The target is a Fur family transcriptional regulator from Anaerofustis.

Target sequence: MEKLDVKEIIRSHGLKATPNRIAVYEYMLNSKEHPSAEMIKDHLNSLGNKFSLATVYNIIEAFLEKGVIIKVRDDENNMMRFDANTDFHVHIYNSETNEIIDYEDGEHTKFLEKKLKEIKKENNFGDEHKIVAEM

Starting binder sequence: MKFRIEPAVREPVGISAELDIDDDGAPRLSLAFPDPDSPHHKDVAAMLGPILLMVLARSPDRRVRRAARAARPQHRRIVRALYQ

The predicted pose of the binder on its target:
């Protein structure tokens, strides 16, 4: 009922739930935009905060290391964007508008999740996860 | 204009599908995966294609809807070739 306890989520990943980490994570959870570090900074500062970009990156790095968020690939803009939704889903990128759509419903996503677990088992041998080629 | 679909996972797997729509509205669908010997890579890539086309067939943009529907035979041909 207290639906999302941001502090407890952050702590459950092995991080101290500082006020700055809480603010960043709350924004990311409520955002549908898959924000970049600059978007996070600009939004939070528009609310009266004084985040530097360096501070936001430090928080993001800690979140990535502990699995609180995931990276979203954005090759078109050479920009890293981030997603607090760590439940299995799929991204669809529109290169013209730079929109990213989440798809997570139905039997398709269950099938994909199952197969990706198999791929991860195969690639975990030898502690190496390499993406060899695109074709 | 280009649309790409990939899993949202912590560690990228290099598996995706793309629909490229040229200036004339002609679609080109492609699948990408790092390991051509992995049936799991092929299965994931082959599923991403239909999801992408299904979502794009509901686009508010008429060019995108038409291209997505026109790409269905391309997907069938790619999948057929993939599993020979």
């Amino acid at each position: 009922m207290e639906k999302l306890d941001v502090k407890e989520i952050i702590r459950s990943h092995g991080l101290k739930a500082t006020p700055n980490r809480i603010a960043v994570y709350e924004y990311m959870l409520n955002s549908k935009e898959h924000p970049s570090a600059e978007m996070i900074k600009d939004h939070l500062n528009s609310l009266g905060n004084k985040f530097s970009l360096a501070t936001v990156y430090n928080i993001i790095e800690a979140f990535l290391e502990k699995g609180v968020i995931i990276k979203v690939r954005d090759d078109e803009n050479n920009m890293m964007r981030f997603d607090a939704n760590t439940d299995f889903h799929v991204h669809i990128y529109n290169s013209e508008t730079n929109e990213i759509i989440d798809y997570e419903d139905g039997e398709h996503t269950k099938f994909l999740e199952k197969k990706l677990k198999e791929i991860k088992k195969e690639n975990n041998f030898g502690d190496e996860h390499k993406i060899v080629a695109e074709m | 204009m280009k649309f790409r679909i990939e899993p949202a996972v912590r560690e990228p797997v290099g598996i995706s599908a793309e629909l490229d729509i040229d200036d004339d509205g002609a679609p080109r669908l492609s699948l990408a995966f790092p390991d051509p010997d992995s049936p799991h890579h092929k299965d994931v890539a082959a599923m991403l294609g239909p999801i992408l086309l299904m979502v794009l067939a509901r686009s508010p943009d008429r060019r995108v809807r038409r291209a997505a529907r026109a790409a269905r035979p391309q997907h069938r041909r790619i999948v057929r070739a993939l599993y020979q």

All structures here are computed rather than measured, so every effect on binding is a prediction.

## Variant 1: strand 1 and helix 1

How does the starting binder fare with I5Q in strand 1 and H41L, I51L and L52T in helix 1?

Prediction: It ranks far lower and has no reliable pose, so the starting design remains the incumbent. Binder I5 and L52 originally share target I92, while H41 meets target I119 and I51 meets target Y103 and H108. Polar replacements around target I92 may spoil a hydrophobic patch.

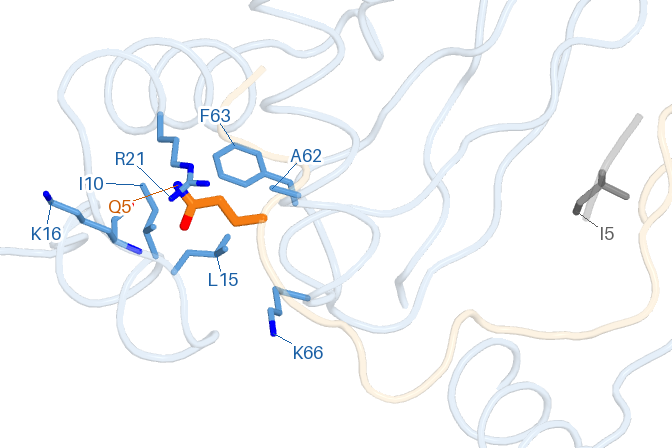
I5Q overlaid on the earlier pose, with the old side chain gray, the new one orange and target residues including L15, F63 and K66 blue. These views use one predicted model apiece and draw its polar contacts as dashes; the text goes by what most predictions agree on, which may be fewer bonds.

## Variant 2: strand 1 and its loop

What follows from F3W and R4Y in strand 1, with A8R and G14F in the next loop?

Prediction: The variant is far inferior by the score. In the incumbent, F3 rests on target N94, and R4 and A8 form backbone hydrogen bonds with target Y93 and H89. G14 has no steady partner. Added bulk may disturb this strand pairing, but the new pose is too uncertain to tell.

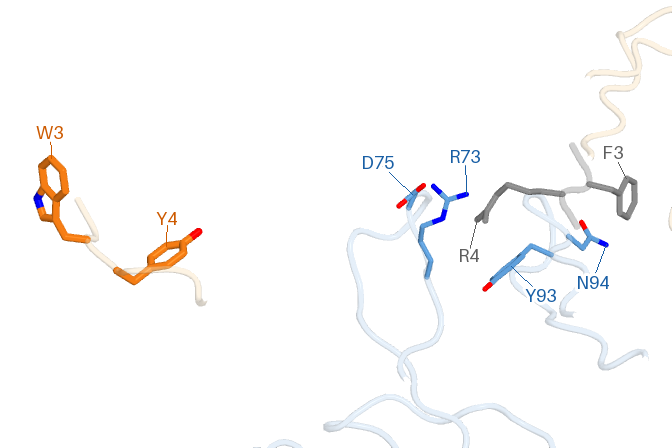
R4Y and F3W overlaid on the earlier pose, with target R73, Y93 and N94.

## Variant 3: two loop positions

What about A8L and V13M, both in that loop?

Prediction: The pair ranks far lower, with no dependable placement. Binder A8 normally fits against target H89 and H91, and V13 against target L116. Both replacements stay hydrophobic but grow, suggesting that at least one site has little spare room.

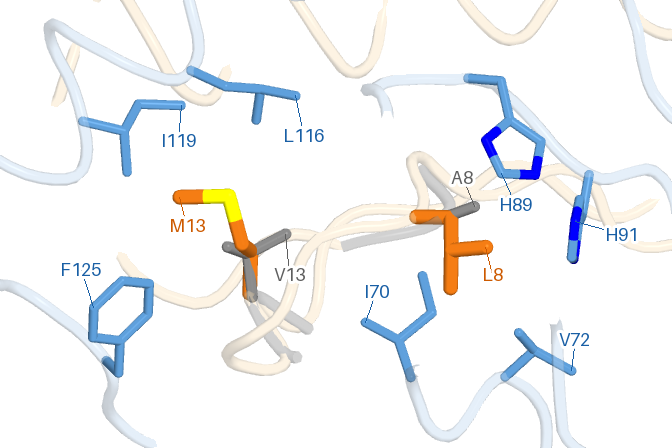
A8L and V13M with target H89, H91 and L116.

## Variant 4: strand, loop and helix

How do I5A in strand 1, G14R in the loop, and V44P and L52M in helix 1 compare?

Prediction: They rank far lower and leave the pose unresolved. Alanine shortens the side chain that covers target V90 and I92, and proline could distort the helix where binder V44 meets target L112, K115 and L116. Neither effect is isolated.

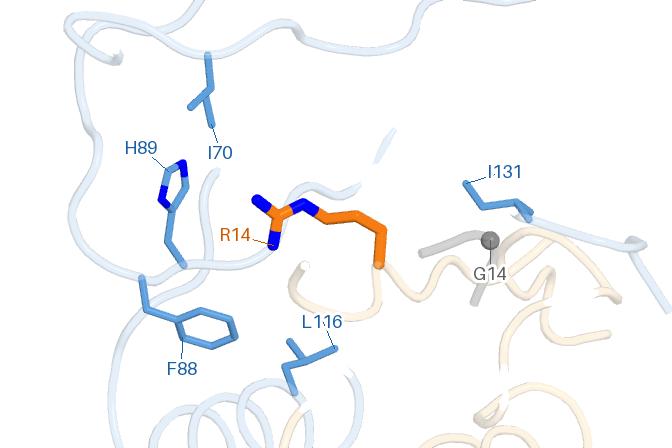
G14R overlaid on the earlier pose, with target F88, L116 and I131.

## Variant 5: strands 1 and 3

What happens with M1P at the start of strand 1 and F33A in strand 3?

Prediction: This variant ranks higher and becomes the incumbent. Binder P1 keeps methionine's contact with target E96. Whereas F33 has no steady partner, A33 pairs its backbone with target K130. Binder V13 also gains target F125, G14 bonds to target G126, and R28 forms a salt bridge with target E134, although H40 loses its hydrogen bond to target K115. Removing the ring may let strand 3 lie along the target's last strand, but the replacements are not tested separately.

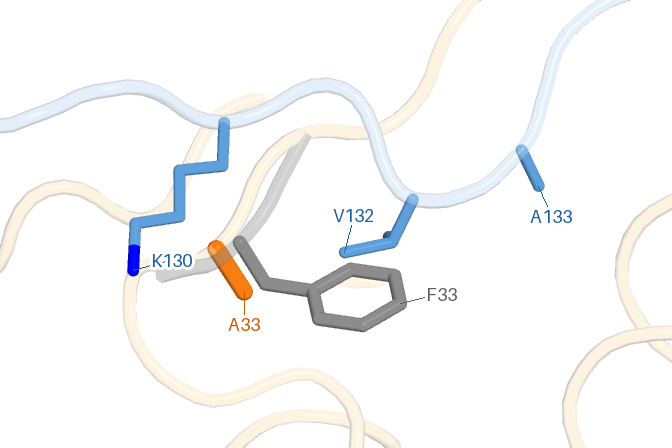
F33A with target K130, V132 and A133.

## Variant 6: strand 1 and helix 1 again

Where do K2T and I5T in strand 1, plus H40Y and V44M in helix 1, place the design?

Prediction: It ranks far lower. The pose shifts: binder T2 loses the backbone bonds to target S95, and T5 leaves target V90 and I92. Y40 moves from target E118 and I119 to N123, while M44 trades target L112, K115 and L116 for I119. The strand and helix both appear displaced from their anchors.

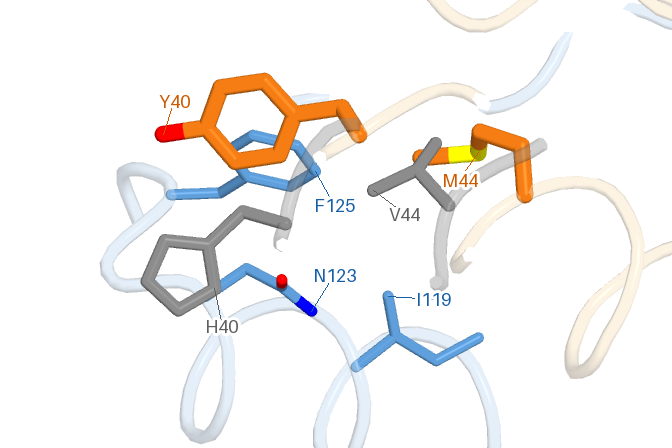
H40Y and V44M with target I119, N123 and F125, the old binder overlaid on the new pose.

## Variant 7: arginines, glycine and methionine

What is the effect of R4Y in strand 1, R10V and G14K in the loop, and M47W in helix 1?

Prediction: By the score, the result is far inferior. Binder Y4 preserves the pairing with target Y93, but V10 loses the hydrogen bond to target E65, K14 loses those to target G126 and H129, and W47 no longer reaches target L112. Glycine may permit a loop shape that lysine resists.

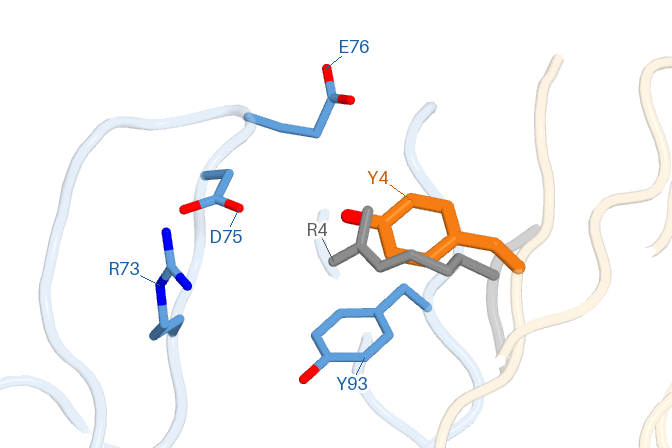
R4Y with target R73, D75, E76 and Y93.

## Variant 8: in and before helix 1

How does M47Y in helix 1 fare with S38N in the preceding loop?

Prediction: The ranking is essentially unchanged, and the incumbent stays. Binder Y47 keeps methionine's packing against target H108, F111 and L112 and adds a hydrogen bond to that histidine. N38, like serine, only grazes the target, while binder D35 loses packing against target N124. Gain and loss may cancel.

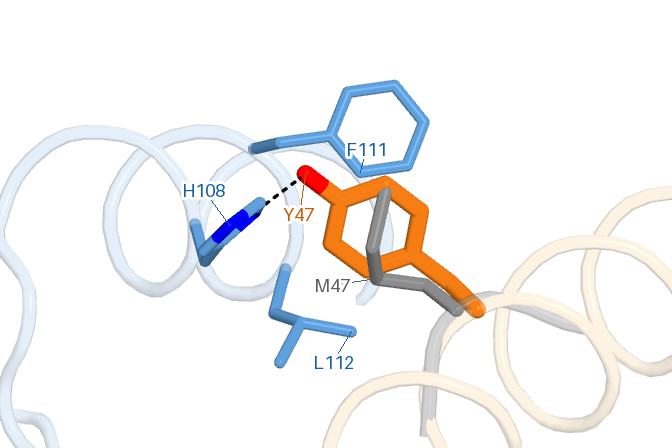
M47Y with target H108, F111 and L112.

## Variant 9: several segments

What comes of F3L in strand 1, L31M in strand 3, S38R in the following loop and H41S in helix 1?

Prediction: The variant ranks about level and is not kept. Binder L3 still meets target N94, and position 31 switches its backbone pairing from target V132 and A133 to I131. R38 settles against target N124, while S41 gives up histidine's contacts there. The contacts seem to be redistributed without net benefit.

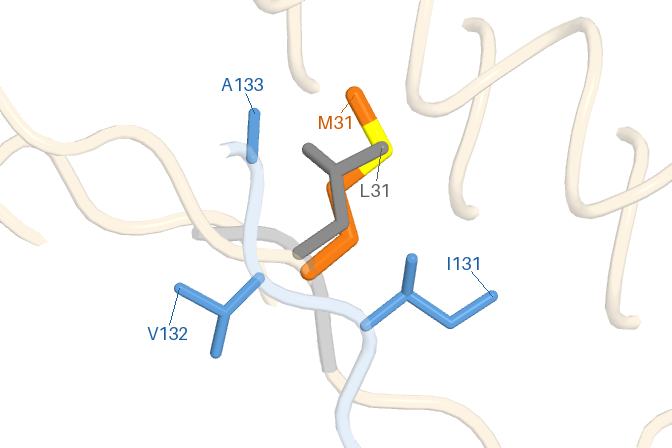
L31M with target I131, V132 and A133.

## Variant 10: strand 3 and helix 1

What if M47Y comes with L29I in strand 3?

Prediction: It roughly ties the incumbent, which stays. Binder I29 retains backbone pairing with target M135. Y47 again hydrogen-bonds to target H108, while V44 loses target L116. An added hydrogen bond does not guarantee stronger predicted binding.

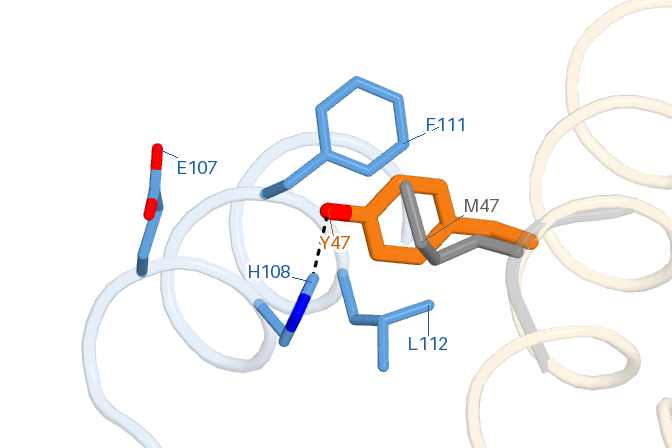
M47Y with target E107, H108, F111 and L112.

## Variant 11: from strand 1 to helix 2

How do P7V in strand 1, R28M in strand 3, D35Y in the next loop and I78R in helix 2 perform?

Prediction: They rank far lower, without a trustworthy pose. Methionine cannot reproduce binder R28's salt bridge to target E134, and arginine puts charge where I78 lies against target A133, E134 and M135. Disturbing P7's fit against target F88 and L116, or D35's bond to target N124, could also contribute.

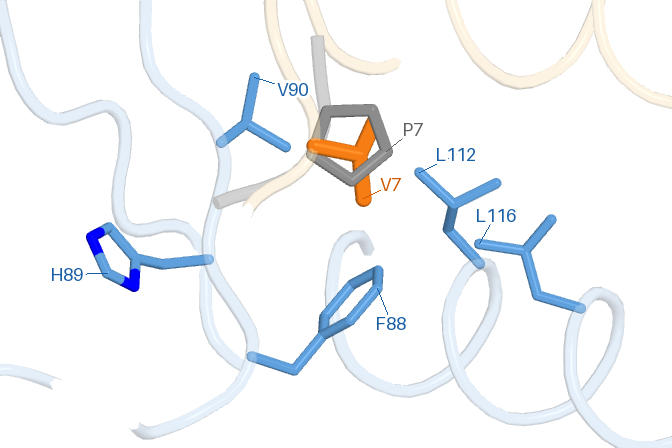
P7V with target F88, V90 and L116.

## Variant 12: two strands and a helix

What do I5S in strand 1, L31G in strand 3, and D43Q and M47L in helix 1 produce?

Prediction: This variant is far inferior by the score, and its placement is uncertain. Serine removes hydrophobic bulk facing target V90 and I92, glycine may loosen the strand paired with target V132 and A133, and glutamine lacks the charge for binder D43's salt bridge to target K115. Any of these could matter.

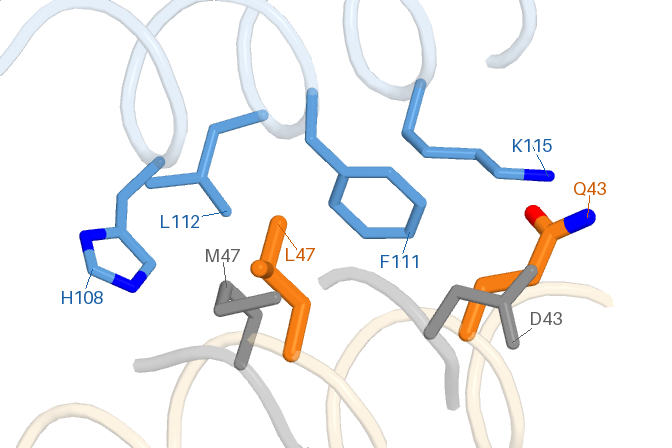
M47L and D43Q overlaid on the earlier pose, with target H108, F111, L112 and K115.

## Variant 13: loop, strand 3 and helix 1

What happens when the loop replacements V9T and P12Q join L29I and M47Y?

Prediction: The combination ranks higher, and all four carry forward. Binder T9 retains contact with target F88, while Q12 exchanges proline's packing against target D127 for a backbone bond to target G126, which binder P34 now also touches. I29 and Y47 make the same contacts as in variant 10. Since that pair alone ties, the loop replacements appear to make the difference in this setting.

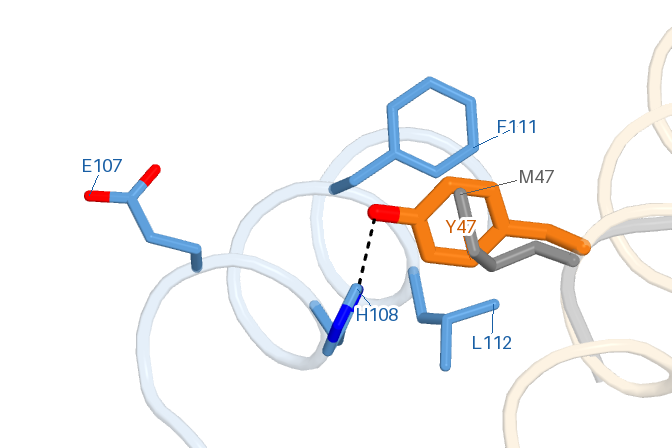
M47Y alongside target E107, H108, F111 and L112.

## Variant 14: strand 1, loops and helix 1

How does the design respond to E6D in strand 1, Q12P and S38N in the loops, and P50A in helix 1?

Prediction: It is superior by the score and becomes the incumbent. Binder D6 keeps its backbone bond to target H91 and lies against target R73, a suitable neighbor for an acid. P12 returns to target D127, N38 now hydrogen-bonds to target E122, and S16 gains a bond to target R73. Position 50 has no steady contact before or after, though removing proline may stabilize the helix. No single replacement can take the credit.

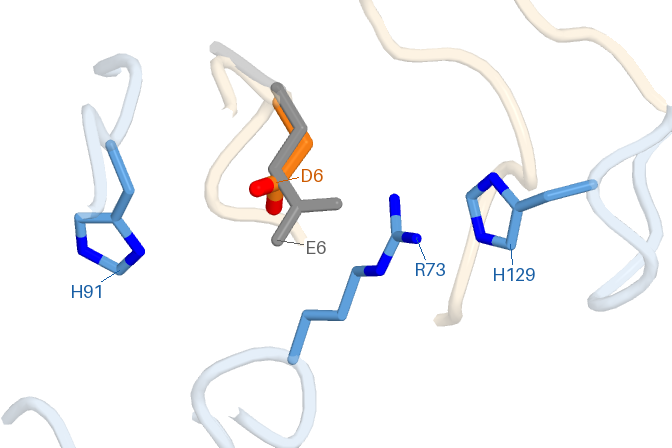
E6D with target R73, H91 and H129.

## Variant 15: the loop and strands 2 and 3

What results from T9S in the loop, S16A in strand 2, and R28E and S30E in strand 3?

Prediction: The variant ranks far lower and cannot be placed reliably. Binder R28 and S30 both contact target E134 in the incumbent, so glutamates there probably bring repulsion. Alanine also lacks the hydroxyl that S16 can offer target R73.

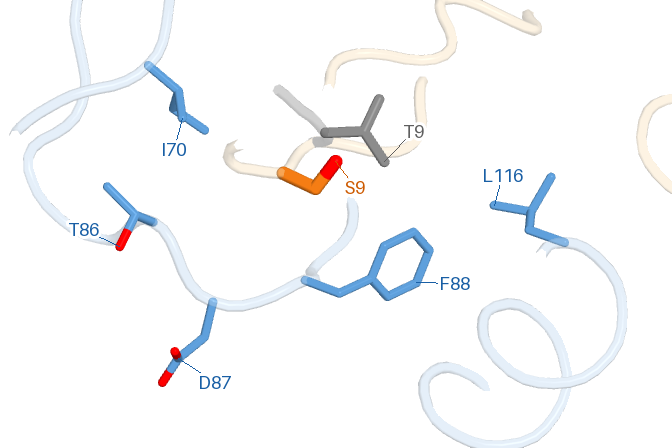
T9S with target I70, F88 and L116.

## Variant 16: the chain start, loop and helix 2

Where does the design stand with P1A in strand 1, R10K and I15H in the loop, and Q74I in helix 2?

Prediction: It is far inferior by the score, with no clear pose. In the incumbent, P1 touches target E96, R10 bonds to the backbone of target E65, I15 brushes the target, and Q74 meets target M135. Lysine may not match arginine's reach, but these contacts do not explain so large a drop.

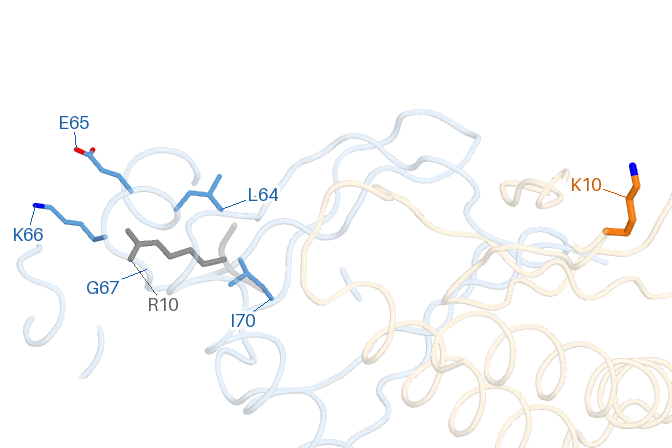
R10K overlaid on the earlier pose, with target L64, E65 and K66.

## Variant 17: along the chain

What about P7T in strand 1, R10G in the loop, A33T in strand 3 and L48D in helix 1?

Prediction: Together they rank far lower, and no convincing pose emerges. Aspartate puts charge where binder L48 meets hydrophobic target L112, a likely penalty. Glycine also removes the side chain reaching toward target E65, and the threonines may alter the fit at target F88 and K130.

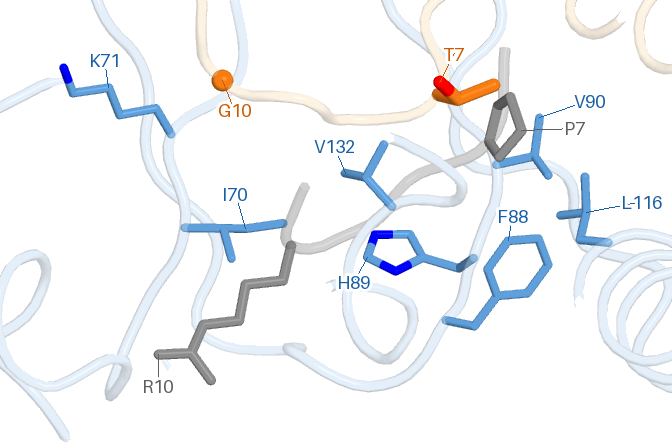
P7T and R10G with target I70, F88, V90 and L116.

## Variant 18: loops and helix 1

How do V13E, G14T and D35Y in the loops fare with V55K in helix 1?

Prediction: The variant ranks lower, and the incumbent stays. Binder E13 leaves target L116 and F125, and T14 loses the bonds to target G126 and H129. Y35 touches target N124 without aspartate's hydrogen bond, while K55 keeps target I92 but loses target Y103. Charge at hydrophobic sites and a displaced loop plausibly outweigh binder H40's new bond to target E122.

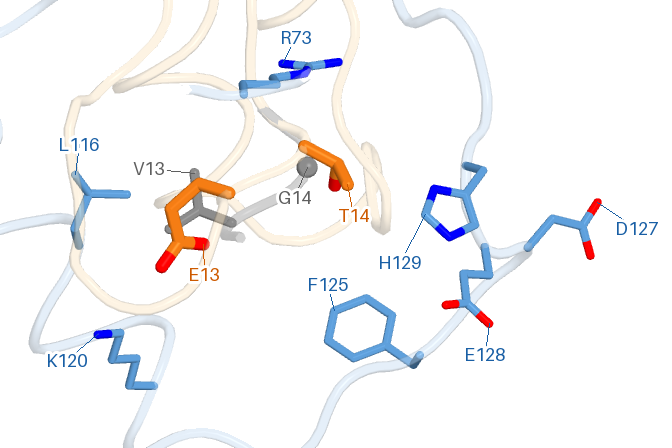
V13E and G14T with target R73, L116, F125 and H129.

## The resulting design

Variant 14 is the best overall and ranks far higher than the start. It carries M1P, E6D, V9T, L29I, F33A, S38N, M47Y and P50A, and its interface is predicted with confidence.

Final binder sequence: PKFRIDPATREPVGISAELDIDDDGAPRISLAAPDPDNPHHKDVAAYLGAILLMVLARSPDRRVRRAARAARPQHRRIVRALYQ

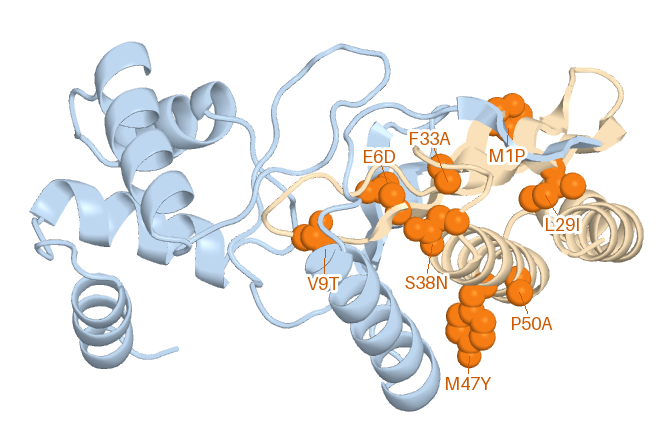
The final complex, with the target pale blue, the binder pale orange and side chains that differ from the start as orange spheres.

## What does this target want from a binder?

The predictions favor backbone pairing along two target segments: binder residues 2–8 against target H89–S95, and binder strand 3 against target K130–M135. The best design pairs a small A33 with target K130 and keeps the loop compact at binder A8, V13 and G14.

They also favor hydrophobic side chains at binder 5, 52 and 55 around target I92, and at binder 7, 13, 44 and 48 along the target helix bearing L112 and L116. Methionine and tyrosine both suit binder 47. Around this core, the favored polar pairs are binder R28 with target E134, D43 with target K115, S16 with target R73, and R10 with the backbone of target E65.

The predictions disfavor polar or charged replacements in the hydrophobic patches, extra bulk in the loop, acids facing target E134, and proline within helix 1. Because every variant combines replacements, these preferences for individual positions remain inferences.